Nanobody design against a bacterial water stress protein

The target is a bacterial protein containing a water stress and hypersensitive response domain. Its sequence is: MRSKFLILILLFGCSFIQQRVNVKNLKFTYRSATIEALTLDRINFIVNLEAYNPNQIDAVIDRLDYVVYFEGYRAISGSTNQEYEIKANGRKMITLSGYILFADLPDLFKAIKSSYGKSRVRITAEIRPEIKTIIGKFRYTVKLDEYIPLDWR

The starting binder is a 122-residue nanobody: QVQLQESGGGLVQAGGSLRLSCAASGTISSFNFMGWYRQAPGKERELVAGILRDGSTSYADSVKGRFTISRDNAKNTVYLQMNSLKPEDTAVYYCAVLRIVSRPLGILELYWGQGTQVTVSS

The two are predicted to dock like this:
């Protein structure tokens, strides 16, 4: 009787652990953009994303590789230089940096002109997070499509 | 709304000089960047020279030592002095100005002039 009961507990435990191995992707939402500075050849800016962890376990963004586009114009690519810990069901701000060369303003202006009369600019991004959890490491691609307030006149 | 008007273009022989002017309807000291761009037929518009609010200047390699950007805040005007002109400098020249309007979220205002033709004959 006791030995059969212990076998059933171990079998349920294994099944339960297997069901918890499915880690859901983090969700990223645009929050803000800030012009950081102008230098001799460029505009420097920061884009802030909110990352949401829909999982019942903590996640650490170990590394995030990214490409960001403004109205289809490739603005930046790069990696984060810090880790971000996001508690189970928690949220965290993630900071991306970028620039636009003054030399590239004509191409950016052409891209924005297709959205003439709009009050917002389209930001798209491809994000490749590397996530650490207590149950393993995961890598995937997230695509974002967001709009920010704009006065380009 | 800012209006920009370029002037000073024209036909000139190689080795000659021209001075382009860009008159702004607004106060130019409020702009963070002012620049001259050019577009030759069948080519993309390219940056020629730029000036920041603090007076720092930059130039395309093809014009360094020949062109000088400057501004006169009292006249609300940006200038491009073009010396030792070459046939490859032939283009429509555009001025552009950029202003950051609000913080911490920056709103970029970018304005372009209508352009002025520069033709350099050999």
């Amino acid at each position: 009787m006791r030995s059969k009961f212990l076998i059933l507990i171990l079998l349920f435990g294994c099944s339960f652990i297997q069901q918890r191995v499915n880690v859901k992707n983090l969700k990223f939402t645009y929050r803000s953009a800030t012009i950081e500075a102008l230098t001799l050849d460029r505009i420097n800016f920061i884009v802030n994303l909110e990352a949401y962890n829909p999982n019942q376990i903590d996640a650490v963004i170990d590394r995030l590789d990214y490409v960001v586009y403004f109205e289809g114009y490739r603005a930046i690519s790069g990696s984060t230089n810090q880790e971000y810990e996001i508690k189970a069901n928690g949220r965290k701000m993630i900071t991306l940096s970028g620039y636009i060369l003054f030399a590239d303003l004509p191409d950016l202006f052409k891209a924005i002109k297709s959205s003439y009369g709009k009050s917002r600019v389209r930001i798209t991004a491809e994000i490749r997070p590397e996530i650490k959890t207590i149950i393993g490491k995961f890598r995937y691609t997230v695509k974002l499509d967001e709009y920010i307030p704009l006065d380009w006149r | 709304q800012v209006q920009l008007q370029e002037s000073g273009g024209g036909l000139v022989q190689a080795g000659g000089s021209l001075r382009l002017s860009c008159a702004a309807s607004g106060t130019i000291s409020s702009f963070n960047f002012m620049g001259w761009y050019r577009q030759a037929p069948g080519k993309e518009r390219e940056l020629v020279a730029g000036i920041l609010r603090d007076g720092s200047t930059s130039y395309a390699d093809s014009v360094k030592g020949r062109f000088t950007i400057s501004r006169d805040n009292a006249k609300n005007t940006v200038y491009l002095q073009m010396n030792s002109l070459k046939p490859e400098d032939t283009a429509v020249y555009y001025c552009a100005v950029l202003r950051i309007v609000s913080r911490p979220l920056g709103i970029l205002e970018l304005y372009w002039g209508q352009g002025t033709q520069v033709t350099v004959s050999s």

The site is largely nonpolar, spanning target strand residues such as I35, L38 and I43, loop residue L40, and helical residues F102, L105, P106 and F109. Numbering runs sequentially along each chain and follows no antibody scheme. All structures and binding outcomes here are predictions from modeled interfaces, not measurements. Each candidate makes a few swaps in the parent, the best design so far, and is compared with it.

Does S56F/L98I/G106V render the binder less effective at binding the target?

Result: Yes, it is predicted to be far less effective. In the parent, binder L98 rests against target I43, while S56 and G106 only graze target L40 and I35, respectively. Enlarging two small residues and changing the branching at 98 may spoil the fit, but the candidate cannot be placed reliably, so its contacts are unknown.

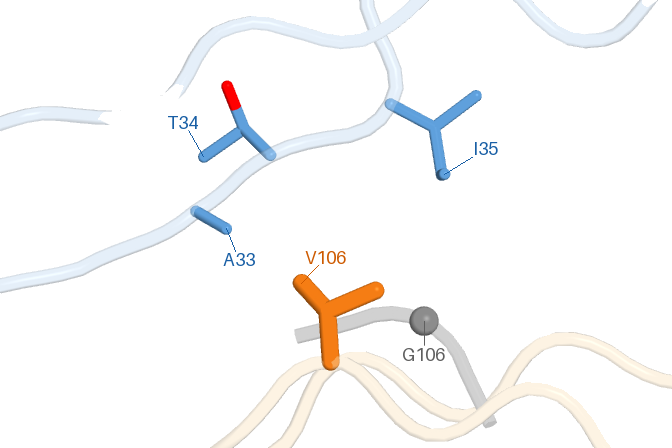
G106V beside target A33, T34 and I35, with the old residue in gray, the new in orange and the target's in blue. These views use one predicted model apiece and draw its polar contacts as dashes; only those that persist from model to model count as bonds in the text.

Should S58K/L108Q/L110V be avoided?

Result: Yes, predicted binding drops sharply. Binder L110 lies against target L105 and F109, which a shorter valine may struggle to reach. The other swaps put long polar groups where the parent lightly meets target L40, I35 and I43. No dependable binding geometry emerges, and any of the swaps could be responsible.

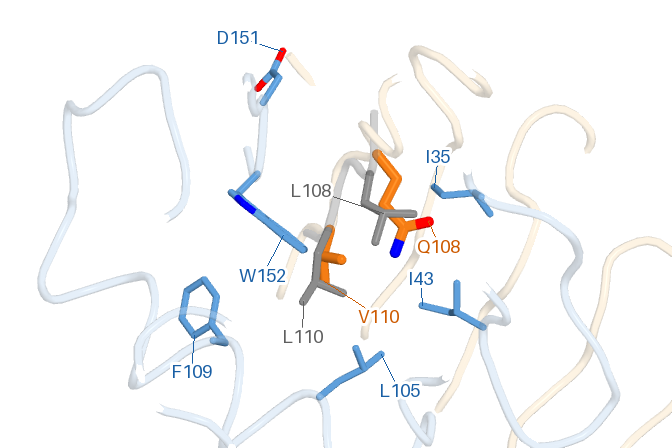
L108Q/L110V laid onto the parent's pose, near target I35, I43, L105 and F109.

Is F33W/R103D/E109Q better, worse or the same as the parent for binding the target?

Result: Better, by prediction, and it becomes the parent. Binder W33 keeps the aromatic contact with target F102 but loses target L105. Binder position 103 has no stable partner before or after, and 109 trades a faint contact with target R153 for one with D151.

Elsewhere, binder E44 gains a salt bridge to target K110 and binder L108 settles against target I43, while binder L52 and L110 lose target F102 and F109, respectively. These mixed changes do not single out a helpful swap.

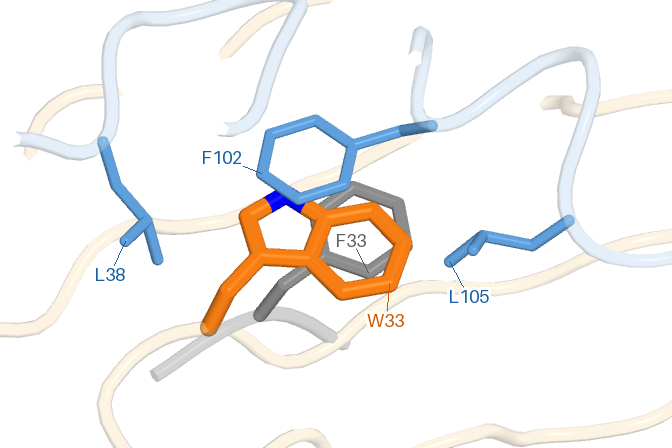
F33W with target L38, F102 and L105.

Does S56D/L98P/L108F make the binder less effective?

Result: Yes, far less effective in the model, which finds no trustworthy placement. The parent's L98 contacts target L38 and I43, and its L108 contacts target I35 and I43. Proline may distort the base of CDR3, phenylalanine may crowd this patch, and aspartate brings a charge near target L40.

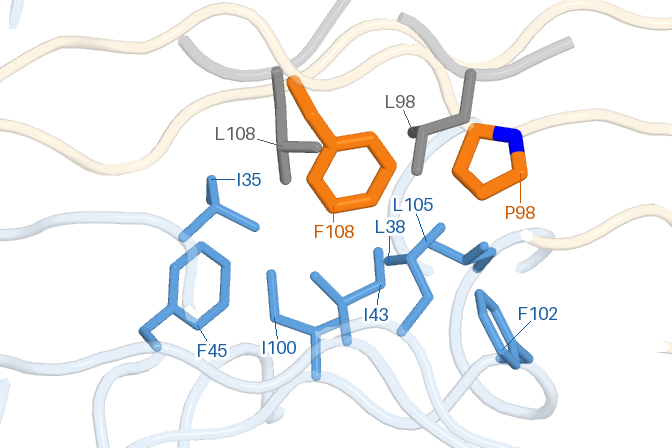
L98P/L108F amid target I35, L38, I43, F45 and F102.

Should W33M/L52K/S58W be avoided?

Result: Yes, expected binding falls steeply. Binder W33 meets target F102, binder L52 covers target L38, T39 and L40, and binder S58 hydrogen-bonds to the backbone of that L40. The swaps remove the aromatic ring at 33, charge a nonpolar contact and take away the bonding hydroxyl. Each is a plausible cost, though the new complex is too uncertain to inspect.

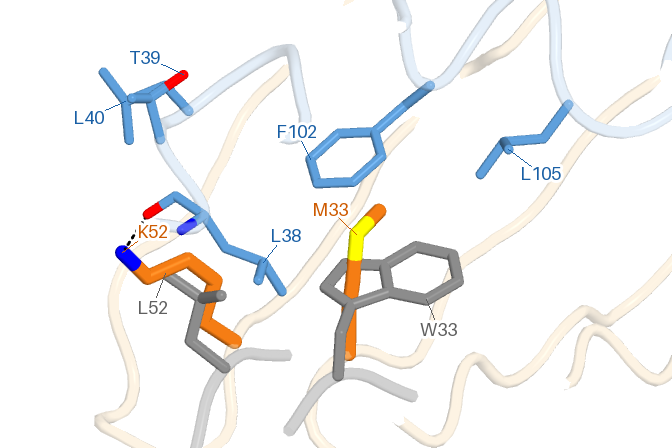
W33M/L52K with target L38, T39, L40, F102 and L105.

Is L52F/L108H better, worse or the same as the parent?

Result: Far worse, as computed, with no convincing arrangement on the target. Both swaps replace leucine with a flat ring. Phenylalanine stays nonpolar but may fit poorly against target L38, T39 and L40, while histidine is a more polar partner for target I35 and I43.

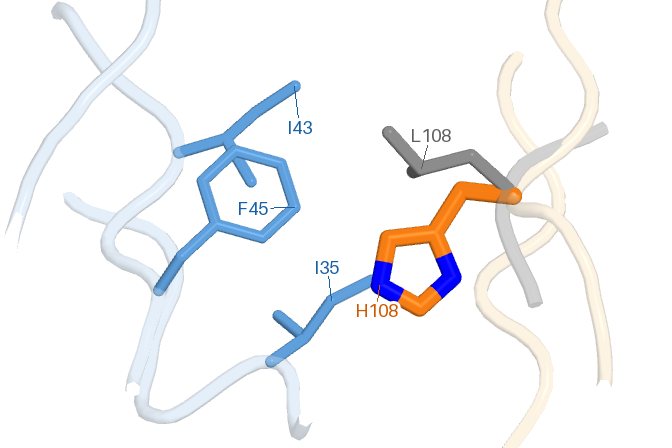
L108H laid onto the parent's pose, beside target I35, I43 and F45.

Does L52R/L98I/Y111L leave the binder less effective?

Result: Yes, it is predicted to be less effective. Binder R52 retains target L40 but loses L38 and T39. Binder I98 keeps target I43 and exchanges L38 for F102, and binder L111 gives up the tyrosine's contact with target R153. Thinner coverage around target L38 may contribute to the decline.

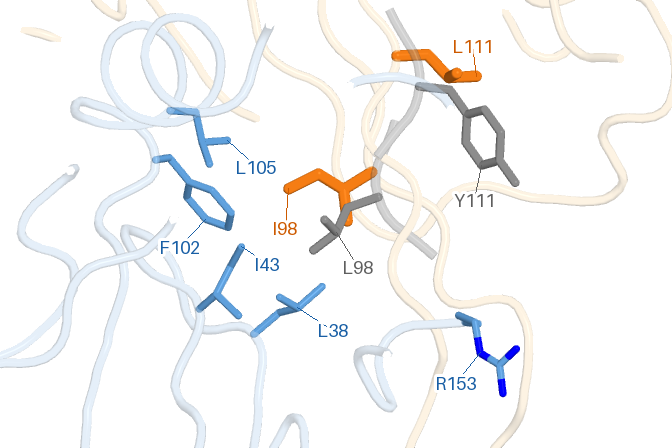
L98I/Y111L with target L38, I43, F102 and R153.

Should L105R/Y111I be avoided?

Result: Not necessarily; the prediction is about neutral, and the parent stays. Binder L105 only brushes target A33, whereas the arginine lies against target P149. Isoleucine at binder 111 preserves the contact with target R153, suggesting that a ring is dispensable there.

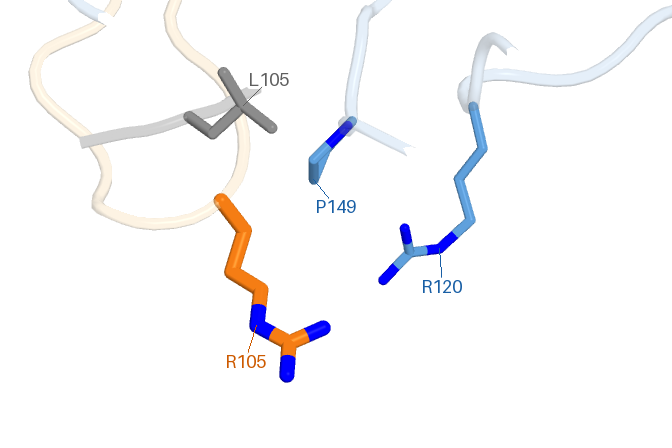
L105R near target R120 and P149, with the parent laid onto the new pose.

Is L52A/S58I/I107L better, worse or the same for binding?

Result: Worse, according to the model. Alanine at binder 52 loses the leucine's hold on target L38, T39 and L40. Binder I58 contacts target L40 and D41 but cannot make the serine's hydrogen bond. Binder 107 has no lasting contact either way, so the CDR2 losses are the likelier cause.

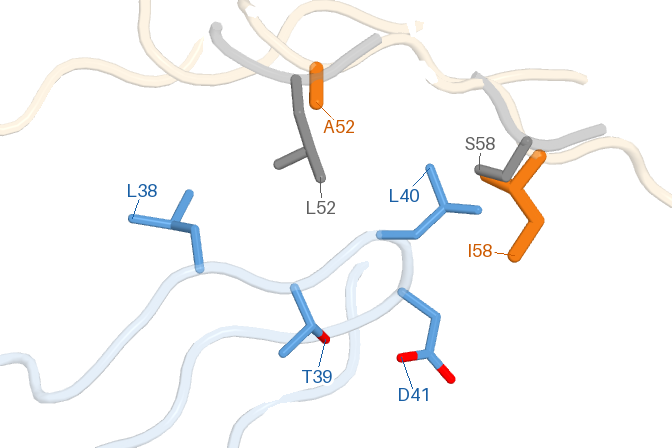
L52A/S58I with target L38, T39, L40 and D41.

Does L98G/I100R/L110I render the binder less effective?

Result: Yes, predicted binding is far weaker, and the candidate's position is unresolved. Binder L98 and I100 together cover target I35, L38 and I43. Glycine removes a side chain from this cluster and arginine adds a charge, both probably costly on so oily a surface. L110I also reshapes the residue facing target L105 and W152.

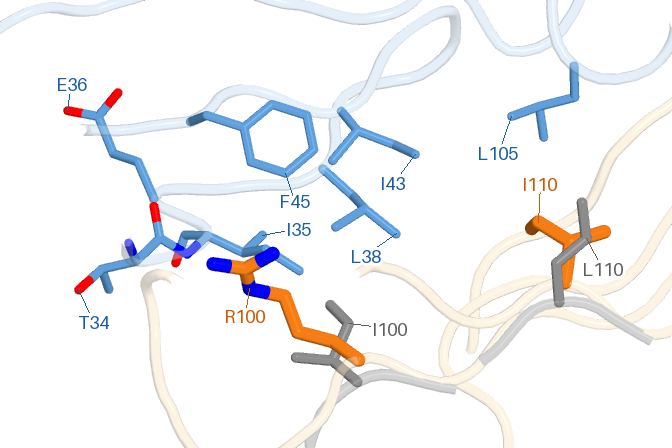
I100R/L110I laid onto the parent's pose, near target I35, L38, I43 and L105.

Should L105I/Y111H be avoided?

Result: Not necessarily; computed binding is about the same, and the swaps are not kept. Binder I105 skims target A33 just as leucine does, while binder H111 meets target R153 more lightly than tyrosine. In this parent, both positions seem peripheral.

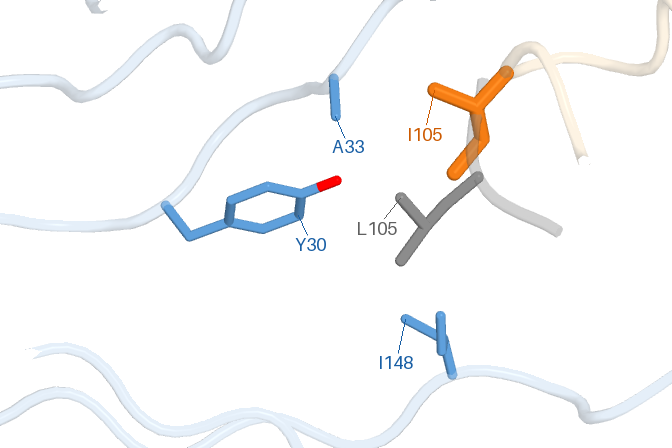
L105I with target Y30, A33 and I148.

Is L52P/P104G/L108K better, worse or the same as the parent?

Result: Far worse in the prediction, which yields no credible complex. Binder L52 and L108 are again replaced, this time with proline opposite target L38, T39 and L40 and a charge opposite target I35 and I43. Binder P104 has only a glancing contact with target A33, so losing the leucines looks more damaging, although glycine could also loosen CDR3.

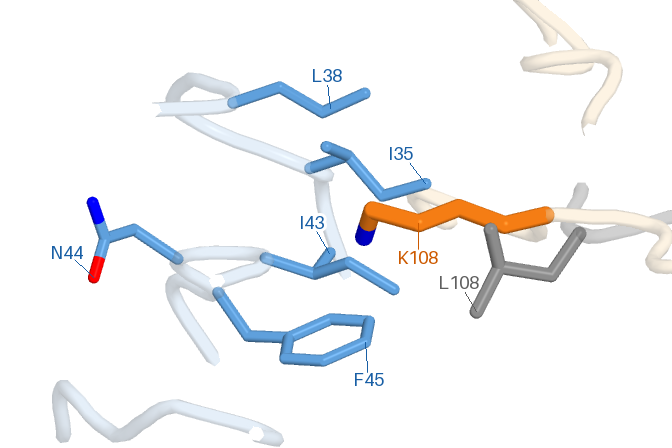
L108K laid onto the parent's pose, near target I35, L38, I43 and F45.

Does W33I/L110H make the binder less effective?

Result: Yes, it is expected to be far less effective. The parent's W33 leans on target F102, and its L110 on target L105 and W152. A smaller residue at 33 and a more polar one at 110 may weaken the grip on the target's helical patch, but there is no reliable structure to confirm this.

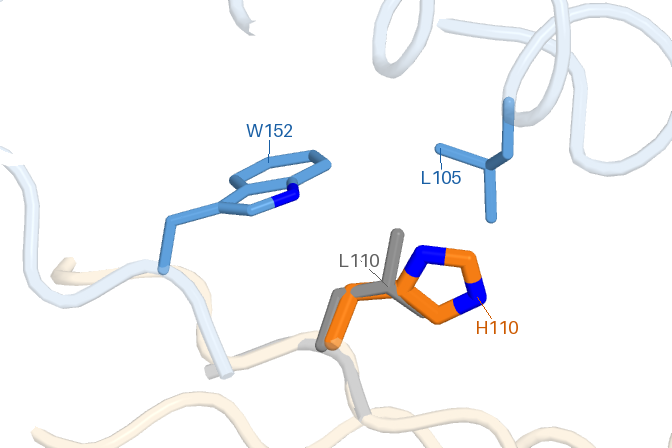
L110H laid onto the parent's pose, beside target L105 and W152.

Should V101P/P104T be avoided?

Result: No, it boosts predicted binding and becomes the parent. Neither valine nor proline at binder 101 engages the target consistently. Binder T104 lightly meets target A33, T34 and I35, where proline only grazes A33. Elsewhere, binder W33 gains target L105, and binder L52 and L98 gain target F102. Binder E44 loses its salt bridge, and binder L108 and W112 lose target I43 and L105, respectively.

Since the swapped residues touch so little, moving the proline may help by reshaping CDR3. In this model, the loop forms backbone hydrogen bonds with target A33, I35, D151 and R153.

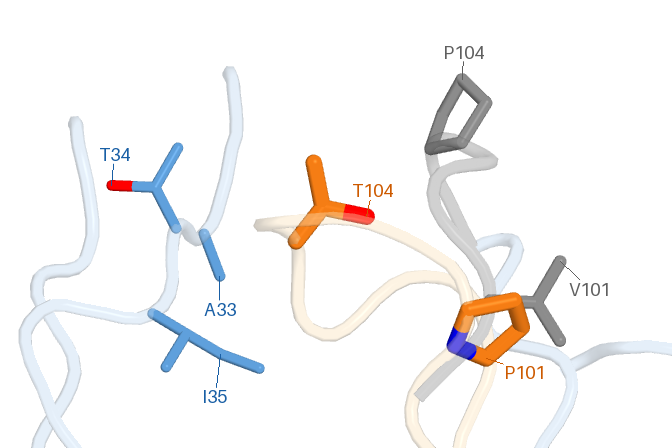
V101P/P104T near target A33, T34 and I35, with the earlier binder laid onto the new pose.

Is S58T/T104N/Q109L better, worse or the same as the parent?

Result: Worse, by prediction. Binder N104 fits closely against target T34 and I35 and hydrogen-bonds to the latter's backbone, binder T58 keeps target L40, and binder L109 remains marginal. Binder G106 gains a backbone bond to target A33, and binder L108 gains target I35 and I43. However, binder W33 loses target L105, and binder L52 and L98 lose target F102. Losses on the helix may outweigh gains on the strands.

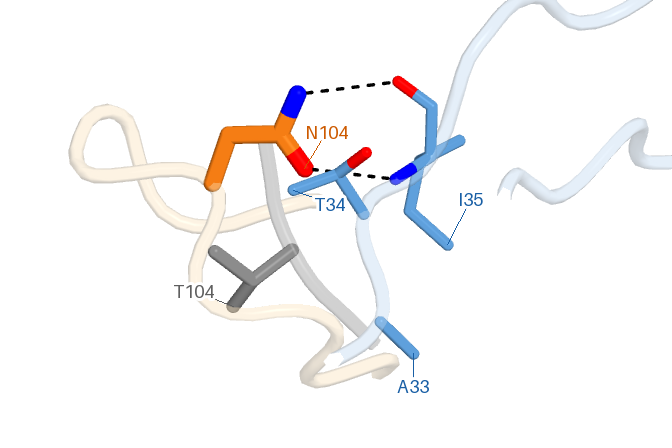
T104N with target A33, T34 and I35.

Does G106A/Y111R leave the binder less effective?

Result: No; it is modeled as about equally effective, and the parent stays. Binder A106 keeps the glycine's backbone hydrogen bond with target D151, so a methyl group appears to fit. Binder R111 bonds to the backbone of target R153, where tyrosine has no stable contact in this parent, but binder W33 loses target L105.

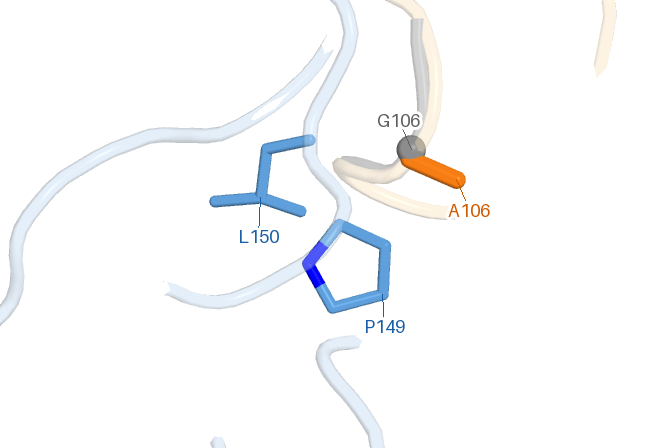
G106A with target P149 and L150.

Should W33F/L105E be avoided?

Result: Yes, predicted binding drops. In this parent, binder L105 nestles against target A33, I35 and F45, with backbone hydrogen bonds to A33 and W152. Glutamate only skirts target S32 and A33, perhaps because its charge suits that nonpolar patch poorly. Binder F33 keeps target F102 but loses target L105, so either swap may contribute.

The nanobody also shifts. Its D103 and G106 lose their backbone bonds and its L98 leaves target F102. New contacts from binder E44, L108 and W112 to target K110, I35 and F109, respectively, apparently do not compensate.

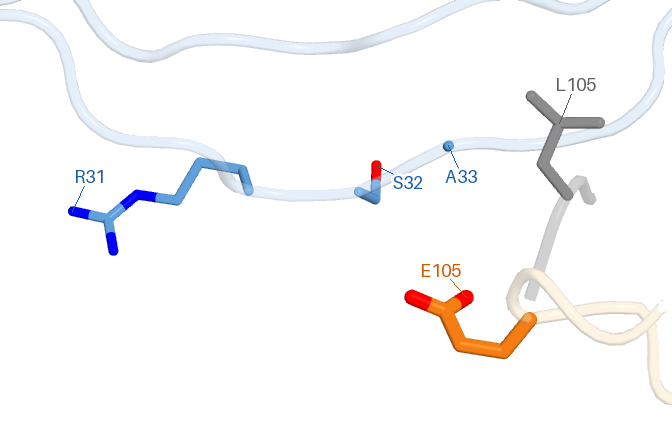
L105E near target R31, S32 and A33, with the parent laid onto the new pose.

The best design overall carries F33W/V101P/R103D/P104T/E109Q. It is predicted to bind far better than the start, with moderate confidence in its modeled interface. Its sequence is: QVQLQESGGGLVQAGGSLRLSCAASGTISSFNWMGWYRQAPGKERELVAGILRDGSTSYADSVKGRFTISRDNAKNTVYLQMNSLKPEDTAVYYCAVLRIPSDTLGILQLYWGQGTQVTVSS

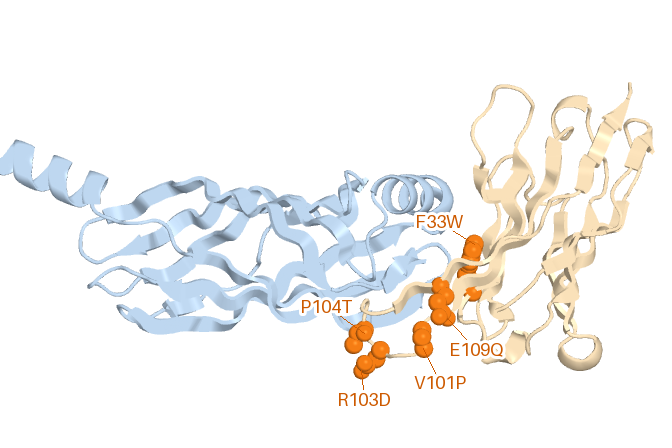
The final complex, with the target in pale blue, the binder in pale orange and side chains changed from the start as orange spheres.

For this target, the predictions favor a nonpolar face covering both strands and helix. Binder W33 offers a large aromatic ring to target F102 and L105, and binder L52 spans target L38, T39, L40 and F102. In CDR3, aliphatic L98, I100 and L105 cover the target's strands, while L108 meets target W152 and L110 meets target L105 and F109. Binder framework residues Y37, R45, L47 and W112 line the helix, though no candidate tests them.

The predictions also favor binder P101 together with T104, in a CDR3 whose backbone pairs with the target's. Binder 111 accepts varied side chains and 106 accepts alanine, but 105 appears tolerant only before the proline moves. Candidates that put charges, rings, proline or very small residues at binder 52, 98, 100, 108 or 110 all fare worse in the models, although those swaps always come with others. The safer predicted course is to keep leucine at 52, 98, 108 and 110 and isoleucine at 100, and to avoid trading contact around target F102 for extra hydrogen bonds along the strand.